# An antibody Fv against a Bacillota biotin/lipoyl-binding protein

The site on this biotin/lipoyl-binding protein, from a Bacillota bacterium, offers few large side chains to grip. Its strands and loops present mostly prolines, small residues and exposed backbone, with scattered charges. The chemical problem is to cover the nonpolar patches while giving nearby polar groups a partner. All structures and outcomes described here are computed, and none has been measured in a laboratory.

Target sequence: MTLYKVTIEDRVYEVKVEEIETKGAVKTEAVTKETPKTSATQTETVDGTPVPAPLAGTVLSVKVKVGDKVSAGDVLLSLEALKLENEIVSPVAGTVAQIVSTGESVAANQVIAIIN

Starting Fv: VH: EVQLQESGPSLVKPSQTLSLTCSVTGDSITNGLWSWIRKFPGNKLEYMGYIYYSGKTYYHPSLKSRISITRDTSKNQYYLQLNSVTTEDTATYYCARNNLDYWGQGTSVTVSS VL: DIVLTQSPATLSVTPGDSVSLSCRASQSVNDKLHWYQQKSHESPRLLIKYATTLESGIPSRFSGSGSGTDFTLSINSVETEDFGMYFCQQKDDLPPTFGGGTKLEIK

Predicted complex (target, then binder):
């Protein structure tokens, strides 16, 4: 179990990353509801780069899987927002550590992927 | 169809600031990753930096002290500023999208007194 | 910075010949090596991504191979529209870097 410090547009979040045994979907719908869980030890080193949703929308398709290697500018998923399809690309090279599921509704600035 | 077009001066004097505009059509700069690349005389390409849709920027370390990449989402344009230019900054400047799948036509900039 | 060395610098061929262009990296870039074509008075055009994957719309006579430090772009039966510059690029490490290019010209 690893605690991550995730920064989105000047906001810092501490998130607990766990594998969900219902493979095929990454459940992140409660991300905005979770309060940080912090033990007396502070945050572990933040290793991943968060990918924020550019606006609220619905995930139309996910083009990568957890464990895939990507480069900056590679497409991770597509998001329907304002009746338009938006391809969401990675800001950095790395390995996909976490990504939302097809069909999931996301809010603006919600972390929708983490690239280690 | 995604199209990028560079614009700006073709001649800049040494010690001045080079300012270029990339106008984007067919896609929104509120998504994606938007780059500047330059090609020197002699065909040497240099990746200069990007602005990501979150506003996050990356700059080539050799340029970090004098480069700035900004944007205006209402105009769907992003910009390159390169301060304190010298004749070694003479190049063709390109803007490009994401994994460099679309490039602008390029704009030639000469730095000369 | 990762240095990409392209060879030969110039390759003179007759249409119909098959050719191979080399790109060597100063350290492993895994499969994060991409190939671009630039004809006179045009912007670069992505040909091959991730060493071996052909970009949509690129003719099948182009192919890429290699991984790690040694990469090859192959053109099977060169056509007259293929003459121009070819660049490799790595995106495994920052800053992304380009090779010096190979000029493919008519013999």
């Amino acid at each position: 179990m690893t605690l991550y410090k995730v920064t989105i547009e000047d906001r810092v979040y501490e998130v607990k990353v766990e594998e969900i045994e219902t493979k095929g979907a990454v459940k992140t719908e409660a991300v905005t509801k979770e309060t940080p869980k912090t033990s007396a030890t502070q945050t572990e080193t933040v290793d991943g780069t968060p990918v924020p949703a550019p606006l609220a929308g619905t995930v139309l398709s996910v083009k990568v899987k957890v464990g895939d290697k990507v480069s900056a500018g590679d497409v991770l998923l597509s998001l329907e927002a304002l009746k338009l399809e938006n391809e969401i690309v990675s800001p950095v090279a790395g390995t996909v550590a976490q990504i939302v599921s097809t069909g999931e509704s996301v809010a603006a600035n919600q972390v929708i992927a983490i690239i280690n | 169809e995604v199209q990028l077009q560079e614009s700006g001066p073709s001649l800049v004097k040494p010690s001045q600031t080079l300012s270029l505009t990339c106008s984007v059509t067919g896609d929104s700069i509120t998504n994606g990753l938007w780059s500047w690349i330059r090609k020197f005389p002699g065909n040497k390409l240099e990746y200069m930096g990007y602005i990501y849709y979150s506003g996050k920027t990356y700059y080539h370390p050799s340029l970090k002290s004098r480069i700035s990449i900004t944007r205006d989402t209402s105009k769907n344009q992003y910009y390159l500023q390169l301060n304190s230019v010298t004749t070694e900054d003479t190049a063709t400047y390109y803007c490009a999208r994401n994994n460099l799948d679309y490039w602008g036509q390029g704009t030639s900039v000469t730095v000369s007194s | 910075d990762i240095v990409l060395t392209q060879s030969p610098a110039t390759l003179s061929v007759t249409p119909g010949d098959s050719v191979s262009l080399s790109c060597r990296a100063s350290q492993s870039v895994n499969d994060k090596l991409h190939w671009y074509q630039q004809k006179s008075h045009e912007s670069p055009r992505l040909l091959i991504k991730y060493a071996t994957t052909l970009e949509s719309g690129i003719p099948s006579r182009f192919s890429g191979s290699g991984s790690g430090t040694d990469f090859t772009l192959s053109i099977n039966s060169v056509e007259t529209e293929d003459f121009g510059m070819y660049f490799c690029q790595q995106k495994d490490d920052l800053p992304p870097t380009f090779g010096g290019g190979t000029k493919l010209e008519i013999k």

Residues are numbered sequentially along each chain, not by an antibody scheme. Each design makes one substitution in the working design, the highest ranked so far, and is compared with it.

At the start, heavy-chain Y50, Y52 and Y53 hydrogen-bond to the target backbone at P91, V89 and P52, respectively. Heavy-chain N31 lies against target P54, L33 against A72 and P91, and N98 against V89. Light-chain K32 rests on target K69 and V70, and light-chain Y50 hydrogen-bonds to target D74.

## The light-chain side of the interface

Light-chain K91F ranks far lower than the starting design. This CDR-L3 lysine only grazes target S71, A72 and A93, yet with phenylalanine the complex has no reliable predicted arrangement. Such light contacts do not explain the loss, although a rigid, uncharged ring may fit poorly where a flexible lysine sits.

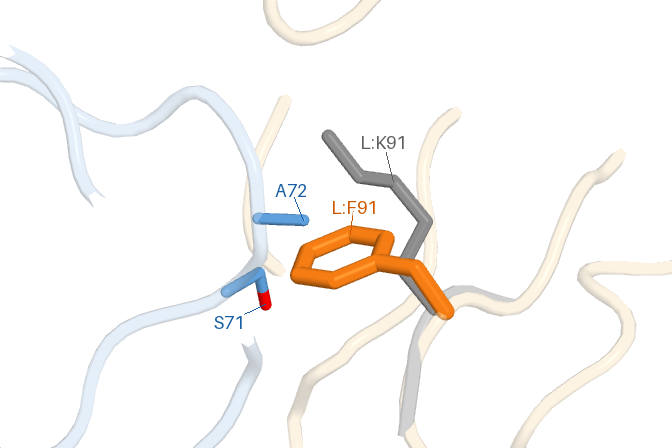
Light-chain K91F beside target S71 and A72, with the old side chain gray, the new one orange and target residues blue. Each close-up shows one of several predicted models, with close polar atoms joined by dashes; the text follows the consensus of the predictions, so the two can differ.

Light-chain K32L ranks higher and becomes the working design. In CDR-L1, leucine lies against target K69 and V70 just as lysine did, and light-chain N30 gains contact with K69. A plausible reason for the improvement is that leucine keeps the hydrocarbon contact while removing a positive charge next to the target's own lysine.

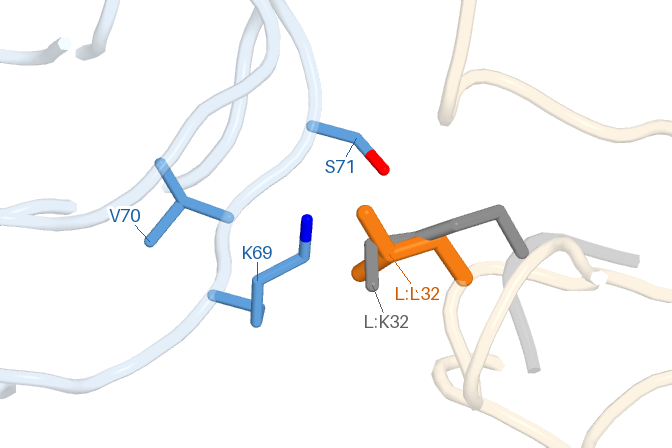
Light-chain K32L with target K69, V70 and S71.

## CDR-H1 and CDR-H2

Heavy-chain Y53L ranks far worse than the working design. The CDR-H2 tyrosine hydrogen-bonds to the backbone of target P52 and stacks against P52, P54 and I88, whereas the leucine variant cannot be placed on the target with confidence. Leucine is nonpolar but has neither a flat ring nor a hydroxyl, so hydrophobicity alone appears insufficient here.

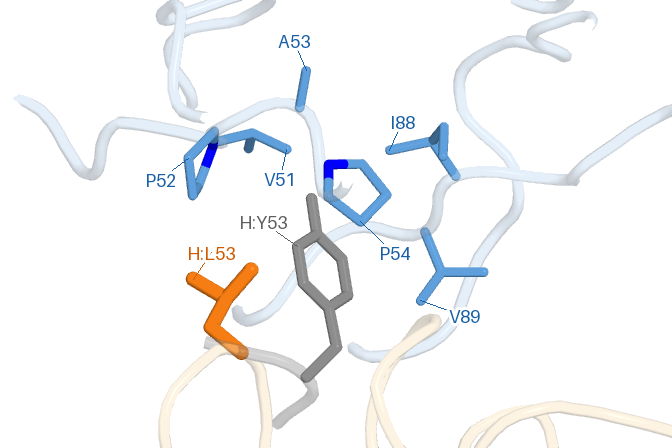
Heavy-chain Y53L near target P52, P54 and I88.

With heavy-chain G32F, the design ranks much lower. The CDR-H1 glycine makes only glancing contact with target V89, and phenylalanine leaves the binding mode uncertain. A large side chain may have no room here, or the loop may need a backbone shape that glycine adopts most easily.

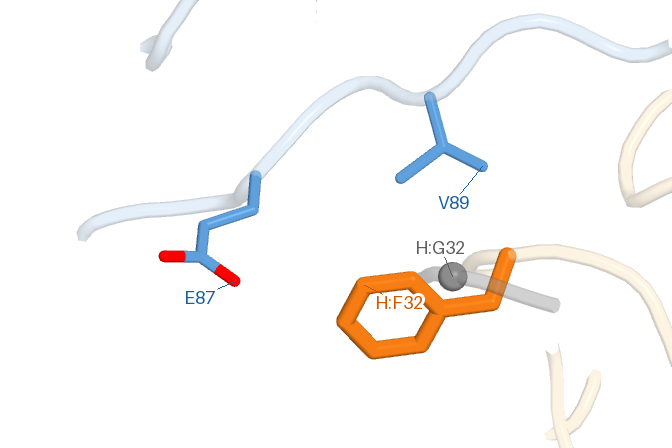
Heavy-chain G32F beside target E87 and V89.

Heavy-chain G32P also ranks far lower. The slight contact with target V89 again gives way to an unresolved complex. Proline is much smaller than phenylalanine, but it restricts the backbone and removes an amide hydrogen. Together, the two substitutions suggest that glycine is useful for its small size, its conformational freedom or both.

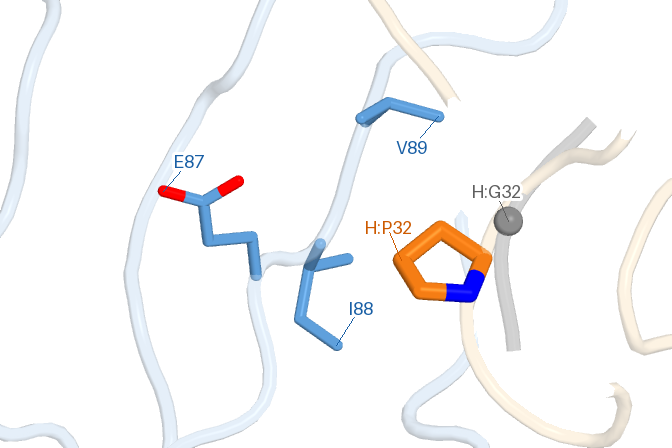
Heavy-chain G32P with target E87, I88 and V89.

Heavy-chain L33V ranks well below the working design. Leucine at this CDR-H1 position covers target A72, G73 and P91, while valine yields no dependable model of the complex. Those target residues project very little, so the binder probably has to supply the reach. Valine is a carbon shorter and branches closer to the backbone.

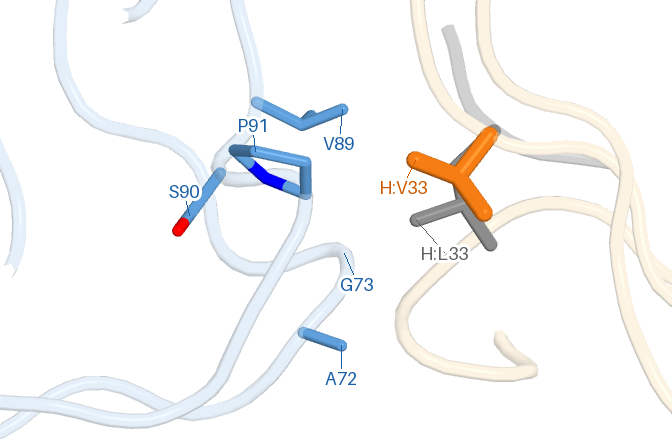
Heavy-chain L33V facing target A72, G73 and P91.

The design carrying heavy-chain Y53K ranks far worse. Tyrosine's hydrogen bond to target P52 and its packing on P52, P54 and I88 have no trustworthy replacement in the prediction. Lysine can donate a hydrogen bond, but its narrow, charged side chain is likely a poor cover for this nonpolar patch.

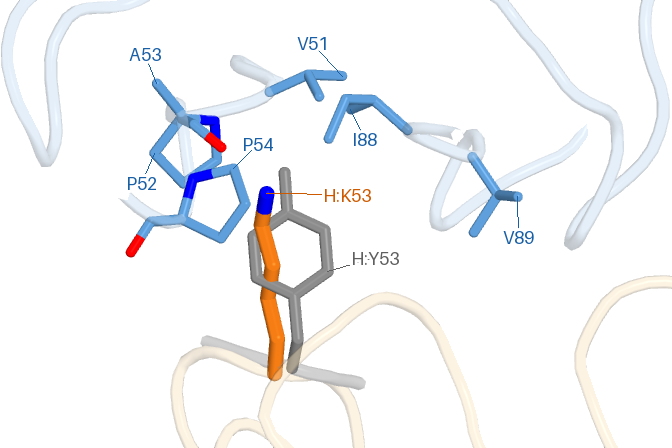
Heavy-chain Y53K near target P52, P54 and I88.

## CDR-L3 and CDR-L1

Light-chain L94T ranks better and joins K32L in the working design. Neither leucine nor threonine at this CDR-L3 position touches the target consistently. Elsewhere, light-chain N30 loses its contact with target K69, and light-chain L32 comes away from V70. The contacts therefore do not explain the gain, and an indirect effect of the smaller, more polar residue on the loop is only a possibility.

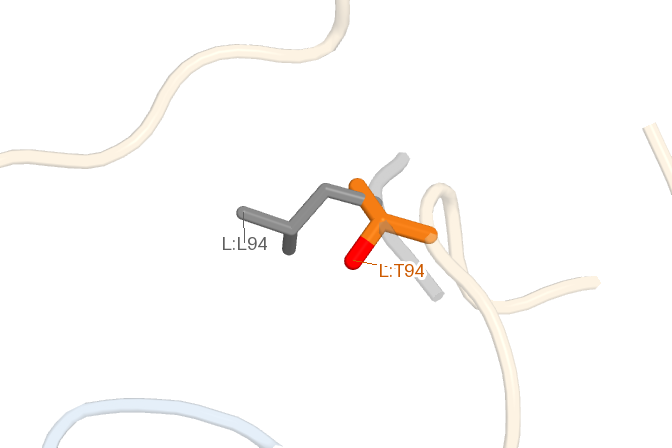
Light-chain L94T, with no target residue close enough to be drawn.

Light-chain L32F ranks about the same, so the working design keeps leucine. By this stage leucine only brushes target K69 and S71, whereas phenylalanine sits against K69, V70 and S71. The fuller contact brings no clear predicted benefit. This fits the idea that the earlier gain at this position came more from removing lysine's charge than from packing.

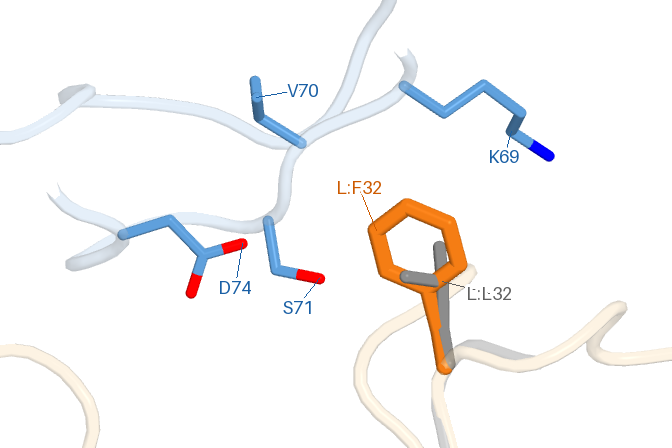
Light-chain L32F with target K69, V70, S71 and D74.

For light-chain K91M, the design ranks far lower. In the working design, the lysine now lies against target S71 and forms a backbone hydrogen bond to it. The methionine variant docks differently, with the new side chain on target L82. Methionine resembles lysine in length and flexibility, so the loss suggests that the charged amine, which phenylalanine also lacks, helps favor the original orientation.

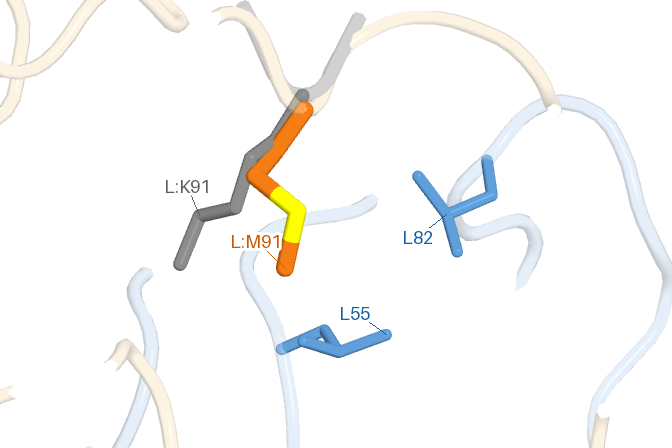
Light-chain K91M with target L55 and L82.

Light-chain K91F, now made alongside K32L and L94T, again ranks far worse. Lysine's packing and hydrogen bond at target S71 give way to a complex with no well-defined placement. The substitutions carried forward do not make the ring acceptable, and both uncharged replacements point to a preference for lysine.

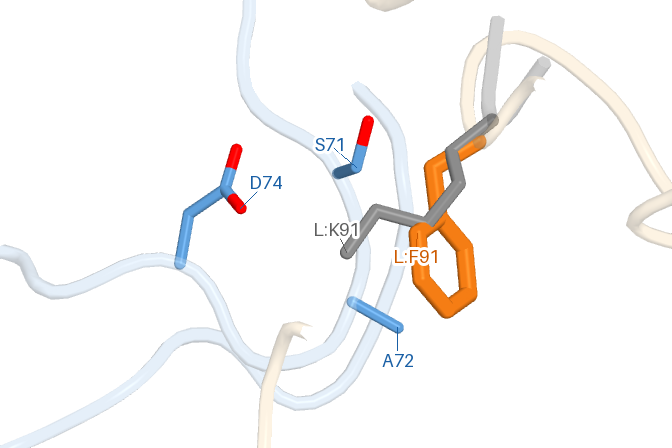
Light-chain K91F near target S71, A72 and D74.

## The heavy-chain loops

Heavy-chain N99E ranks much worse. The CDR-H3 asparagine forms a backbone-to-backbone hydrogen bond with target G73, and the glutamate variant has no convincing bound model. Glutamate has the same backbone groups, so that bond alone does not account for the result. The longer, negatively charged side chain may be repelled by nearby target D74 or E87, or may disturb the loop.

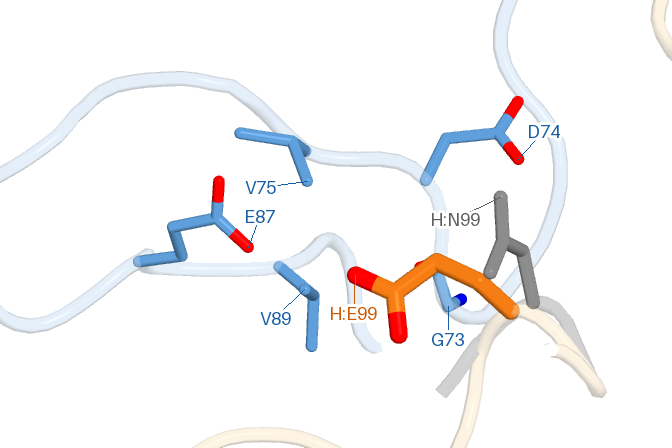
Heavy-chain N99E among target G73, D74, E87 and V89.

With heavy-chain Y50H, the design ranks far below the working design. This CDR-H2 tyrosine hydrogen-bonds to the backbone of target P91, while histidine leaves the position of the Fv in doubt. Histidine is aromatic and can donate a hydrogen bond, but it is shorter and probably cannot reach the same carbonyl.

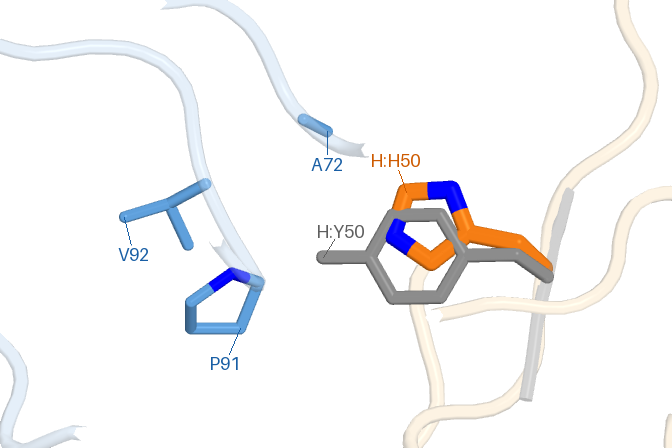
Heavy-chain Y50H facing target A72, P91 and V92.

Heavy-chain Y50P likewise ranks far lower. Proline has no donor to replace the bond to target P91, and no reliable complex emerges. It may also distort the strand leading into CDR-H2. Both replacements at this position are consistent with a need for tyrosine's long ring and terminal hydroxyl.

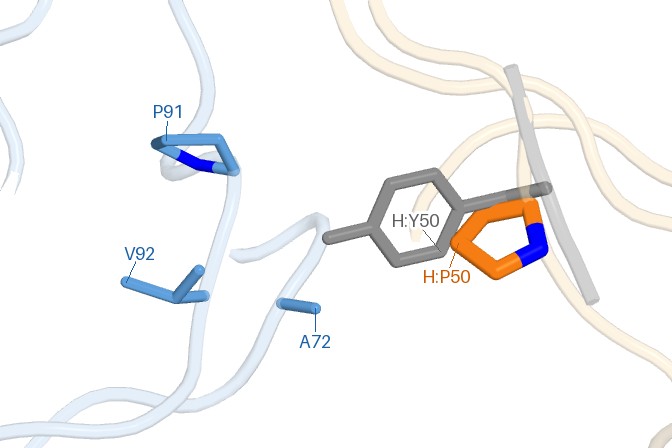
Heavy-chain Y50P with target A72, P91 and V92.

Heavy-chain Y53R ranks far worse. Arginine offers length, a planar end and hydrogen-bond donors, yet the prediction gives no credible counterpart to tyrosine's fit against target P52, P54 and I88. Taken with leucine and lysine, it suggests that the patch favors a neutral aromatic surface combined with a donor for the P52 backbone.

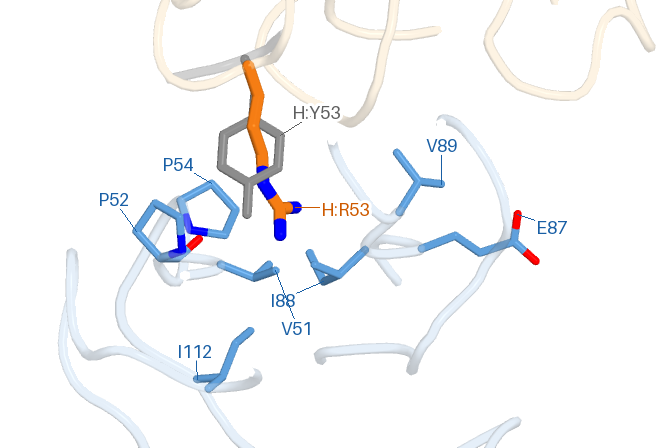
Heavy-chain Y53R near target P52, P54, E87 and I88.

Heavy-chain N31I ranks higher and is carried forward. In the working design, this CDR-H1 asparagine hydrogen-bonds to target N86. Isoleucine gives up that bond and settles against both N86 and P54. A hydrogen bond at the edge of an interface competes with water and may contribute little, so covering the proline ring with a nonpolar side chain is plausibly the better exchange.

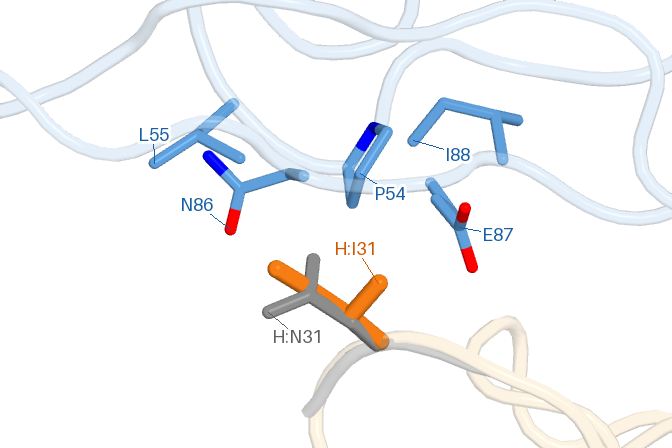
Heavy-chain N31I with target P54, L55, N86 and I88.

## The assembled interface

The best design overall combines heavy-chain N31I with light-chain K32L and L94T. It ranks far higher than the starting Fv, and its interface is predicted with confidence. The tyrosine hydrogen bonds of the starting design remain. In this model, light-chain K91 also forms a salt bridge with target D74, which offers a possible reason why uncharged residues fare poorly in its place.

Final Fv: VH: EVQLQESGPSLVKPSQTLSLTCSVTGDSITIGLWSWIRKFPGNKLEYMGYIYYSGKTYYHPSLKSRISITRDTSKNQYYLQLNSVTTEDTATYYCARNNLDYWGQGTSVTVSS VL: DIVLTQSPATLSVTPGDSVSLSCRASQSVNDLLHWYQQKSHESPRLLIKYATTLESGIPSRFSGSGSGTDFTLSINSVETEDFGMYFCQQKDDTPPTFGGGTKLEIK

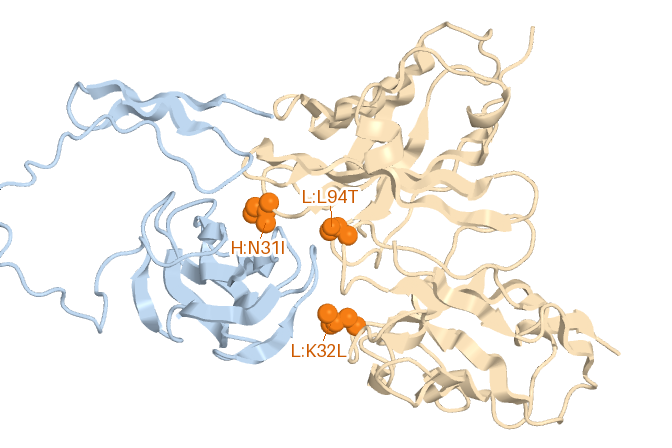
The whole final complex, with the target pale blue, the binder pale orange and side chains that differ from the start as orange spheres.

## What this target wants from a binder

The predictions favor tyrosines that meet the target's exposed backbone: heavy-chain Y50 at P91, and heavy-chain Y53 at P52, where the ring also covers P54 and I88. Heavy-chain Y52 plays a similar part along target V89 to P91, with heavy-chain N98 also against V89, although neither position was varied.

Nonpolar side chains with enough reach suit the neighboring surface, namely heavy-chain L33 over target A72, G73 and P91, and heavy-chain I31 against P54. Around target D74, the models favor positively charged light-chain K91 and retain the hydrogen bond from the untested light-chain Y50. Next to target K69, they prefer an uncharged residue at light-chain position 32, with leucine and phenylalanine about equal. Threonine is preferred to leucine at light-chain position 94, for reasons the contacts do not reveal.

The predictions argue against replacing heavy-chain Y50 or Y53 with residues that offer only part of tyrosine's chemistry, shortening heavy-chain L33, or making light-chain K91 nonpolar. They also disfavor bulk or rigidity at heavy-chain G32, and glutamate at heavy-chain position 99, where asparagine meets target G73 backbone to backbone.